Substitutions in a nanobody against a Brassica Myb/SANT-like protein

The target was a Myb/SANT-like domain-containing protein from Brassica.

Target sequence: MGESHQETQDPSQEQKKGSYIQWSPEKNKTLINLLLDAVASGLRGSNCTFSKFTVERRILLTLNRMHRCNKTYQHYSNRTKIMKTKYLNAAELLRFSSGFGWDPTTKRFTASKDVWAEYLKAHPKFKKFRDETFDEFDDLKLIFANPFD

Starting nanobody, numbered sequentially along the chain: QVQLQESGGGLVQAGGSLRLSCAASGHTDLLYAMGWFRQAPGKEREFVGAIKLSDGSTSYADSVKDRFTISRDNAKNTVYLEMNNLKPEDTAVYYCAARVVLIGSLSAEKLYVYWGQGTQVTVSS

Structure prediction before any mutation:
Amino acid sequence: MGESHQETQDPSQEQKKGSYIQWSPEKNKTLINLLLDAVASGLRGSNCTFSKFTVERRILLTLNRMHRCNKTYQHYSNRTKIMKTKYLNAAELLRFSSGFGWDPTTKRFTASKDVWAEYLKAHPKFKKFRDETFDEFDDLKLIFANPFD
Amino acid sequence: QVQLQESGGGLVQAGGSLRLSCAASGHTDLLYAMGWFRQAPGKEREFVGAIKLSDGSTSYADSVKDRFTISRDNAKNTVYLEMNNLKPEDTAVYYCAARVVLIGSLSAEKLYVYWGQGTQVTVSS
């Protein structure tokens, strides 16, 4: 899993912890909304990516204005990689595993207790999809899904 | 990047009319909407109205809806605010603003990333 690579590199600085690496929930929500806007504007490429021009001149310009921050293209790249990986893992759960559904009202994946127990024996890293909501799943589907899915 | 320049402000008597202009220059192809905000002394800046550049649709604050009109001249990248039946409470610094995204309400000030310097409108009784 990628972390932000945009810290100033002084190896003796164990600092730059959470406040520089994590995106606040508000900034994440803004990023997702701006990506959805870019999709609706026809700016997503055929490989579900956005040009550096779109990212810098529309998405980051607006995000940095709204939140009075200075997110860079590299911050964006790292953050969207994390979002895309989470989405693809959840999409795999639904596509290739029998007994799972998605409830867009509760923002949860649905399955019987036995289906979850069997699946998580083989895939323990997916425990979060049982235990937590995935509020942004449908939004990330619009942003990252293959056009044929 | 994008520069916005307002013109046309000034002093006008109540009941009169005034037209503000906002010329955009630079990378104007980025702009999806342009709008007007105003700030009276001692008050928060407030939305006046905006126009989507793709289809010309407009949105207005309720306080000005039947008195103010926004139009555009695409050939010159210029947006106009025509203000009619002006009242003393319309006295404010008027700002032109522009945004590069379409999501959200046209009234959402936080989505406007380019701003002019403002032009004073004073309505005397």
């Amino acid at each position: 899993m990628g972390e932000s690579h945009q810290e100033t590199q002084d190896p003796s600085q164990e600092q730059k912890k959470g406040s520089y690496i994590q995106w606040s929930p508000e900034k994440n929500k803004t990023l997702i909304n701006l990506l959805l806007d870019a999709v609706a504007s026809g700016l997503r490429g055929s490989n579900c990516t956005f040009s550096k021009f779109t990212v810098e001149r529309r998405i980051l310009l607006t995000l940095n204005r709204m939140h009075r921050c200075n997110k860079t293209y590299q911050h964006y790249s790292n953050r969207t990689k994390i979002m895309k990986t989470k989405y693809l893992n959840a999409a795999e759960l639904l596509r290739f595993s029998s007994g799972f559904g998605w409830d867009p009202t509760t923002k949860r994946f649905t399955a019987s207790k036995d289906v979850w127990a069997e699946y998580l024996k083989a895939h323990p890293k997916f425990k979060k999809f049982r235990d937590e909501t995935f509020d942004e799943f449908d939004d990330l589907k619009l942003i990252f899904a293959n056009p044929f899915d | 990047q994008v520069q916005l320049q307002e013109s046309g402000g000034g002093l006008v008597q109540a009941g009169g009319s005034l037209r503000l202009s906002c010329a955009a220059s630079g990378h104007t192809d980025l702009l999806y909407a342009m709008g007007w905000f105003r700030q009276a002394p001692g008050k928060e800046r407030e939305f006046v109205g905006a126009i989507k550049l793709s289809d010309g649709s407009t949105s207005y604050a309720d306080s000005v809806k039947d008195r103010f009109t926004i139009s555009r001249d695409n050939a010159k990248n210029t947006v106009y605010l025509e203000m009619n039946n002006l009242k003393p409470e319309d006295t404010a610094v008027y700002y032109c603003a522009a945004r590069v995204v379409l999501i959200g309400s046209l009234s959402a000030e936080k989505l406007y990333v380019y701003w002019g310097q403002g032009t004073q409108v004073t309505v005397s009784s």

Every structure and binding effect described here was computed rather than measured.

The first variant carried I103N, in the nanobody's CDR3 loop. Ile103 lay against the target's Asn33 and Asp37, and also made a backbone hydrogen bond to Asp37. The change greatly decreased predicted affinity, so the starting design stayed. With asparagine there, no reliable bound arrangement emerged. Asparagine is similar in size but polar, which suggests that the nonpolar surface of isoleucine mattered.

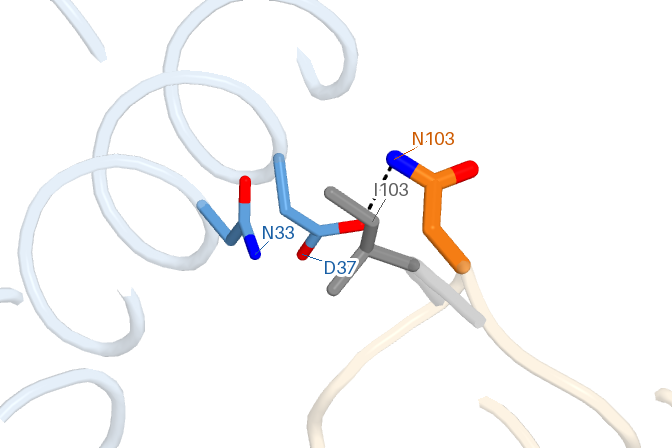
I103N near Asn33 and Asp37, with the old side chain in gray, the new one in orange and target residues in blue. These views use one predicted model apiece and draw its polar contacts as dashes; the discussion ignores those that don't recur across predictions.

Next came Y32F+L111Y. In CDR1, Tyr32 touched the target's Ser41 and Arg58 and hydrogen-bonded to that arginine, while in CDR3, Leu111 rested on the target's Met66. With this pair, the modelled interaction was reinforced, and the variant became the best design so far. Phe32 gave up the hydrogen bond and sat against the target's Leu43 and Arg58, Tyr111 stayed on Met66, and the binder's Val101 gained contact with Arg58. A ring without a hydroxyl may suit that partly greasy patch, though this comparison could not separate the two substitutions.

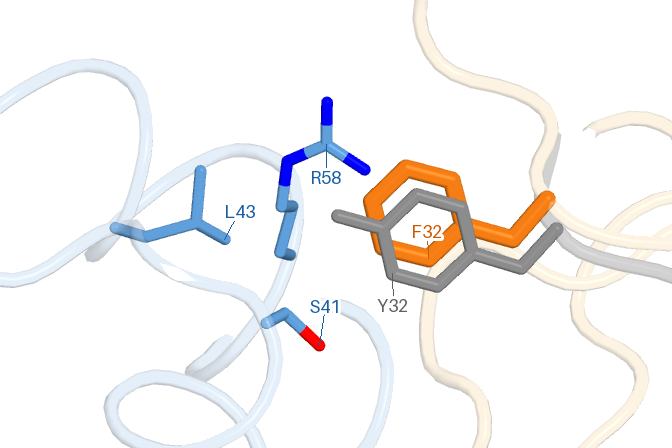
Y32F beside the target's Ser41, Leu43 and Arg58.

V101E+Y114S was built on that new design. Val101 nestled among the target's Leu34, Arg58 and Thr62, and Tyr114 leaned on its Leu61. The pair was predicted to be highly unfavorable for binding and was dropped. The nanobody could not be placed with confidence. Pushing a charge against a leucine and removing an aromatic ring could each have been costly.

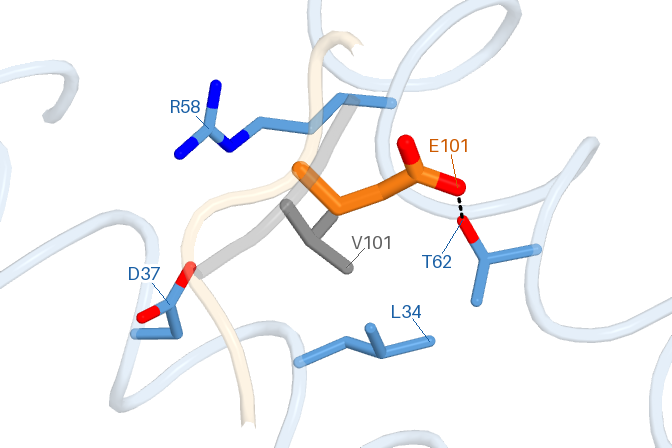
V101E among the target's Leu34, Asp37, Arg58 and Thr62.

Y112D changed a CDR3 tyrosine that only grazed the target's Arg65. The binder's computed grip was greatly loosened, and Tyr112 stayed. You might have expected a salt bridge to the arginine, but no dependable complex appeared. So light a contact does not explain the loss; perhaps the tyrosine supported the shape of its own loop.

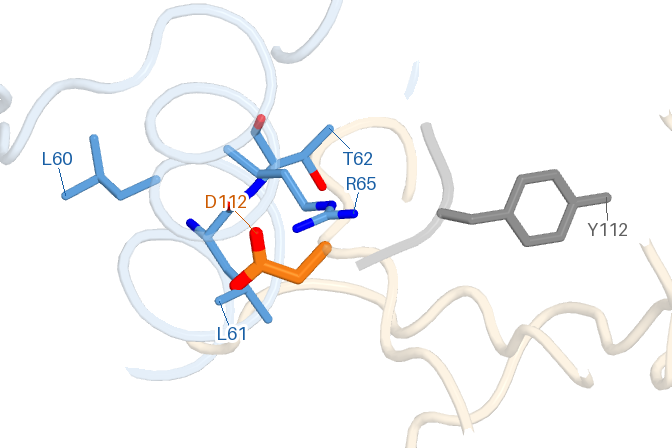
An overlay of Y112D with the target's Leu60, Leu61, Thr62 and Arg65.

V101I+Y111Q altered the valine that met the target's Leu34, Arg58 and Thr62, along with the tyrosine on its Met66. These changes sharply decreased predicted affinity, and neither was kept. There was no trustworthy structure to inspect. Isoleucine adds only one carbon, but that may be too much for a snug site, and glutamine may be too polar a partner for methionine.

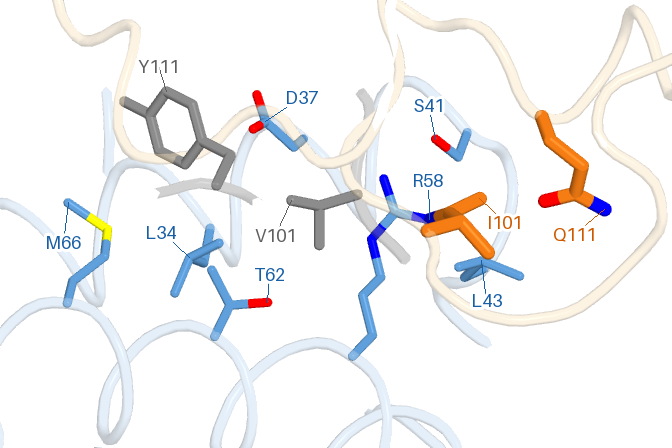
V101I+Y111Q with target residues including Leu34, Arg58, Thr62 and Met66.

In V100I+V101T, that same valine changed together with its neighbor Val100, which lay against the target's Arg58 and held it through a backbone hydrogen bond. The modelled interaction was severely undermined, so both valines remained. The binding geometry was left uncertain. Threonine is shaped like valine but would bring a hydroxyl near the target's Leu34, while isoleucine might crowd the backbone bond. Either could have been responsible.

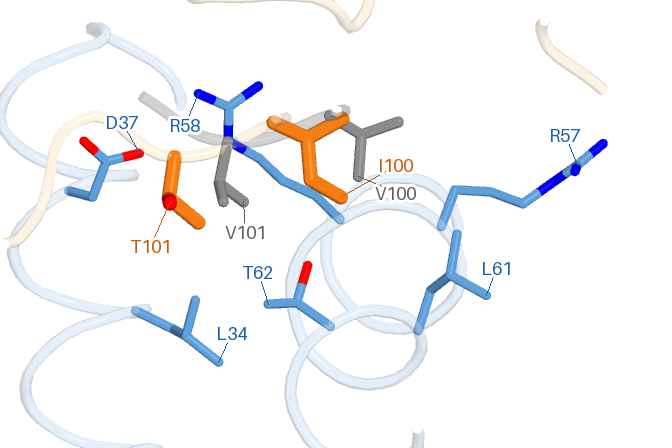
V100I+V101T with target residues including Leu34, Arg58, Leu61 and Thr62.

Further along CDR3 came Y112H+V113Y. Tyr112 just brushed the target's Arg65, whereas Val113 fitted against its Leu61, Thr62 and Arg65. The combination was computed to be very unfavorable for binding and was set aside. No convincing placement was found. A tyrosine may be too bulky for the space that valine filled against the helix, and losing Tyr112 could have contributed too.

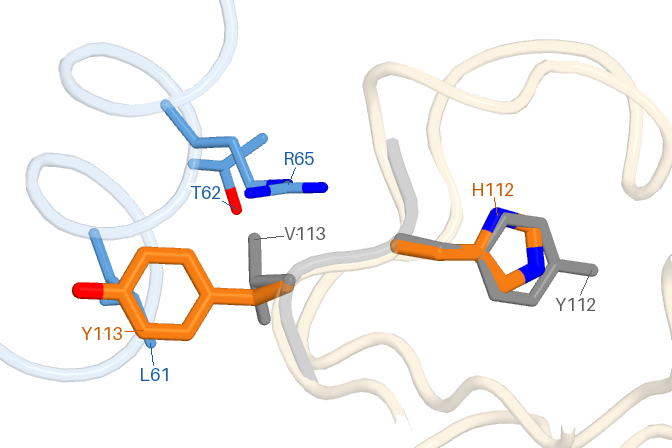
An overlay of Y112H+V113Y with the target's Leu61, Thr62 and Arg65.

The binder was then altered by Y114L, which replaced the ring resting on the target's Leu61. Its predicted grip became much looser, and the tyrosine was retained. The nanobody sat differently on the target, with Leu114 now meeting the target's Met66. Being hydrophobic was apparently not enough here, and the original arrangement may have needed the reach or flat face of tyrosine.

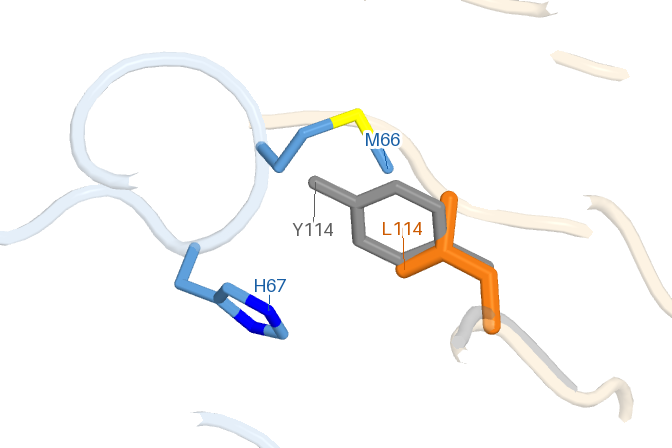
An overlay of Y114L with the target's Met66 and His67.

Over in CDR1, H27M replaced a histidine that made only glancing contact with the target's Arg57. The change increased predicted affinity, and Met27 joined Phe32 and Tyr111 in the best design so far. The methionine lay against both Phe53 and Arg57 of the target. Its flexible, nonpolar side chain probably reached an aromatic surface that the more rigid, polar histidine had left unused.

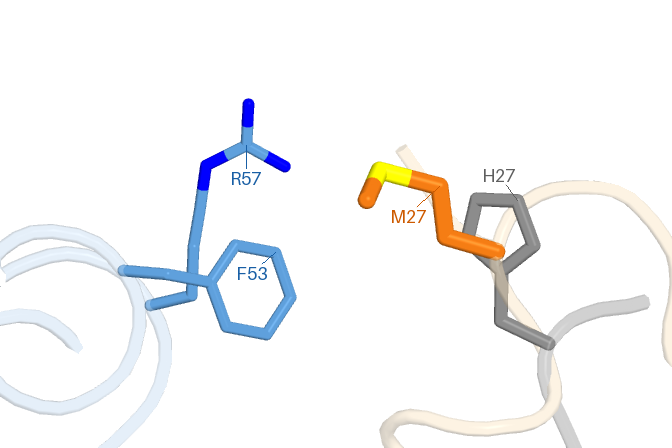
H27M beside the target's Phe53 and Arg57.

F32Y+Y111L restored two starting residues while keeping Met27. Phe32 had been touching the target's Leu43 and Arg58, and Tyr111 its Met66. The computed interaction was undermined by this reversal, which was not carried forward. Tyr32 contacted only Arg58, Leu111 still met Met66, and the binder's Val113 lost touch with the target's Thr62. That supported the earlier result for the pair, possibly through better nonpolar packing, but again isolated neither position.

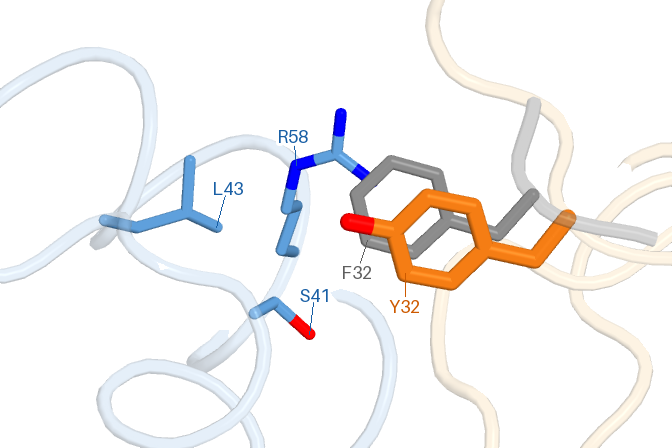
F32Y beside the target's Ser41, Leu43 and Arg58.

Then came V100A+Y112F. Val100 had both packing and a backbone hydrogen bond with the target's Arg58, and in the best design so far Tyr112 made a backbone hydrogen bond to its Arg65. The pair was strongly unfavorable for predicted binding and was discarded. It yielded no reliable complex. Both substitutions leave the backbone groups intact, so the cause may have been lost valine packing, a missing hydroxyl that had steadied the loop, or both.

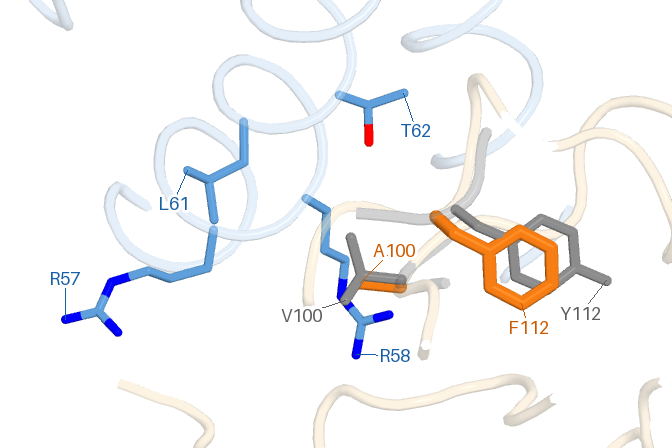
V100A+Y112F with the target's Arg57, Arg58, Leu61 and Thr62.

I103Y put an aromatic ring in place of the isoleucine lying on the target's Asn33 and Asp37. The binder's modelled grip was thereby loosened a great deal, and Ile103 stayed. Tyr103 kept the backbone hydrogen bond to Asp37 and touched the target's Leu36, Asp37 and Ala40, but the nanobody had shifted position. The ring probably could not fit where isoleucine had been.

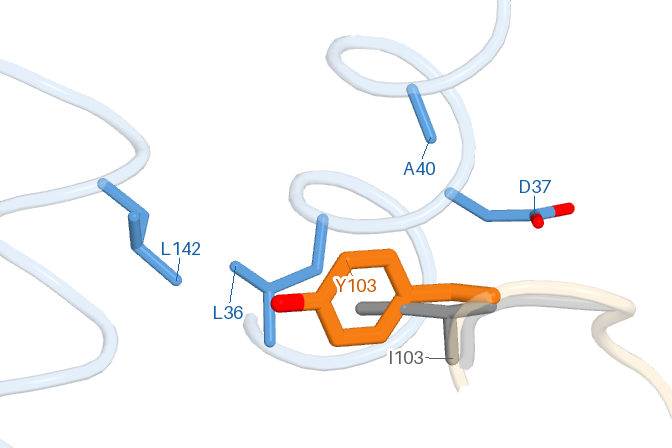
An overlay of I103Y with the target's Leu36, Asp37, Ala40 and Leu142.

L30Y+V113Y involved both CDR1 and CDR3. Leu30 was tucked against the target's Phe53, Arg57 and Arg58, with a backbone hydrogen bond to Arg58, and Val113 met its Leu61, Thr62 and Arg65. The changes greatly decreased expected affinity and were not kept. No bound structure could be trusted. Crowding seems plausible at either site, although Tyr113, here as before, was never tested alone.

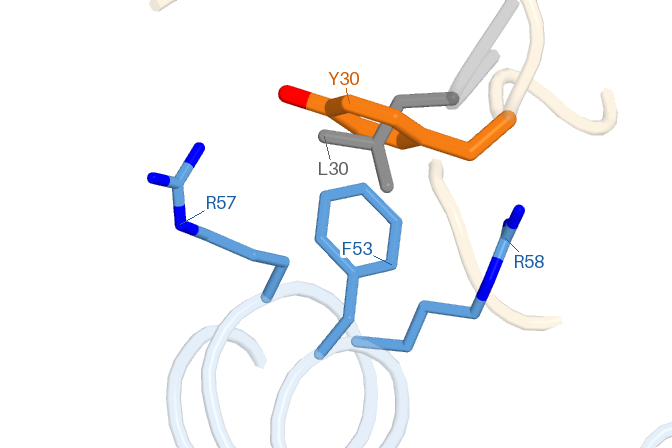
An overlay of L30Y with the target's Phe53, Arg57 and Arg58.

Y111V exchanged the tyrosine on the target's Met66 for a small, branched side chain. Due to this substitution, the predicted interaction was reinforced, giving a new best design so far. Val111 only skimmed the target's Thr62 and Met66. Elsewhere in the binder, Phe32 gained contact with the target's Ser41 and Ile103 with its Leu34, while Val113 lost contact with Thr62. The local contacts do not explain the gain, but less bulk may have let the loops settle better. Evidently position 111 did not need a ring.

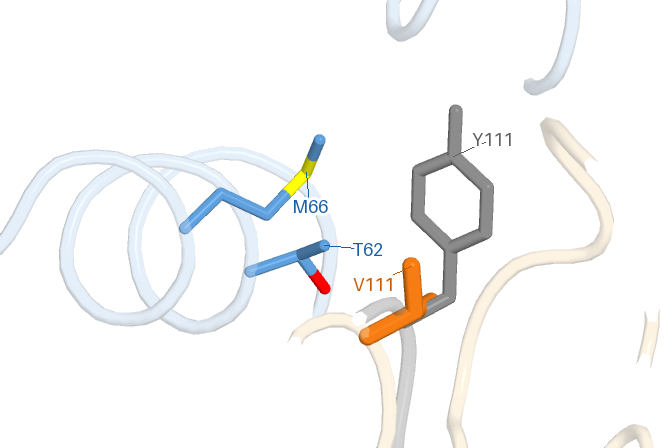
Y111V beside the target's Thr62 and Met66.

With Val111 in place, I103Y was tried again. Ile103 now touched the target's Asn33, Leu34 and Asp37. The substitution was predicted to be very unfavorable for binding, and isoleucine was kept. This time the nanobody had no dependable placement at all, again suggesting too little room for the ring.

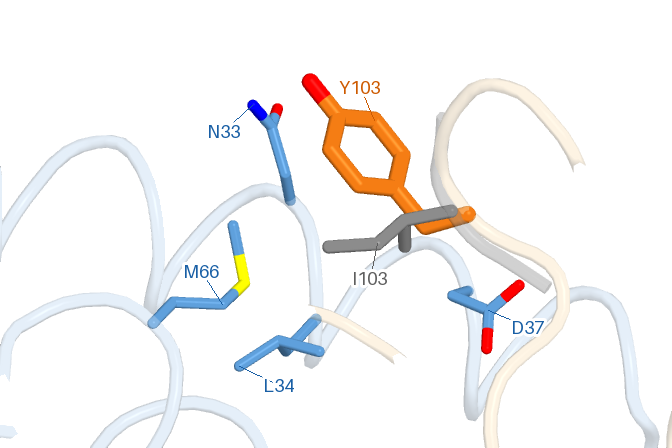
An overlay of I103Y with the target's Asn33, Leu34, Asp37 and Met66.

The best design overall differed from the start by H27M+Y32F+L111V. It was predicted to bind far better than the starting nanobody, and its interface was modelled with confidence.

Final sequence: QVQLQESGGGLVQAGGSLRLSCAASGMTDLLFAMGWFRQAPGKEREFVGAIKLSDGSTSYADSVKDRFTISRDNAKNTVYLEMNNLKPEDTAVYYCAARVVLIGSLSAEKVYVYWGQGTQVTVSS

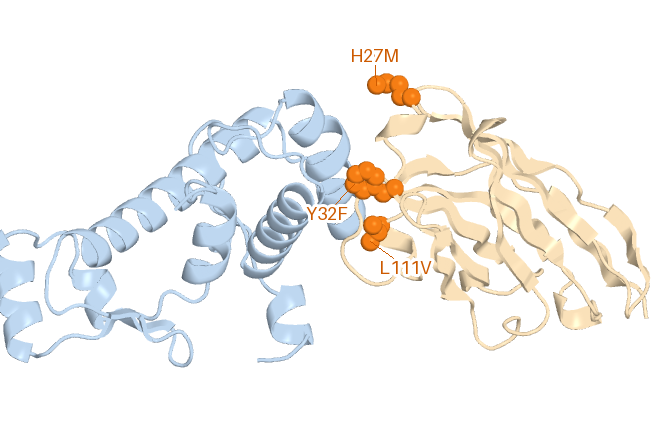
The whole final complex, with the target in pale blue, the binder in pale orange and the side chains that differ from the start as orange spheres.

So what did this target want from a binder? In CDR1, the predictions favored nonpolar side chains: Met27 on the target's Phe53, Leu30 against its Phe53, Arg57 and Arg58, and Phe32 by its Ser41 and Arg58, though position 32 was only changed as part of a pair. In CDR3, they favored compact, branched side chains: Val100 on the target's Arg58, Val101 and Ile103 around its Leu34, and Val113 against its Leu61 and Arg65. Valine outdid tyrosine at binder position 111, while tyrosines were best kept at 112 and 114. Backbone hydrogen bonds tied binder positions 30 and 100 to the target's Arg58, 102 to Asp37, and 112 to Arg65.

The predictions argued most directly against asparagine or tyrosine at binder position 103, aspartate at 112 and leucine at 114. Paired substitutions also cautioned against changing size or polarity at 30, 100, 101 and 113. Overall, they favored preserving that closely fitted core and adjusting the nonpolar residues around it.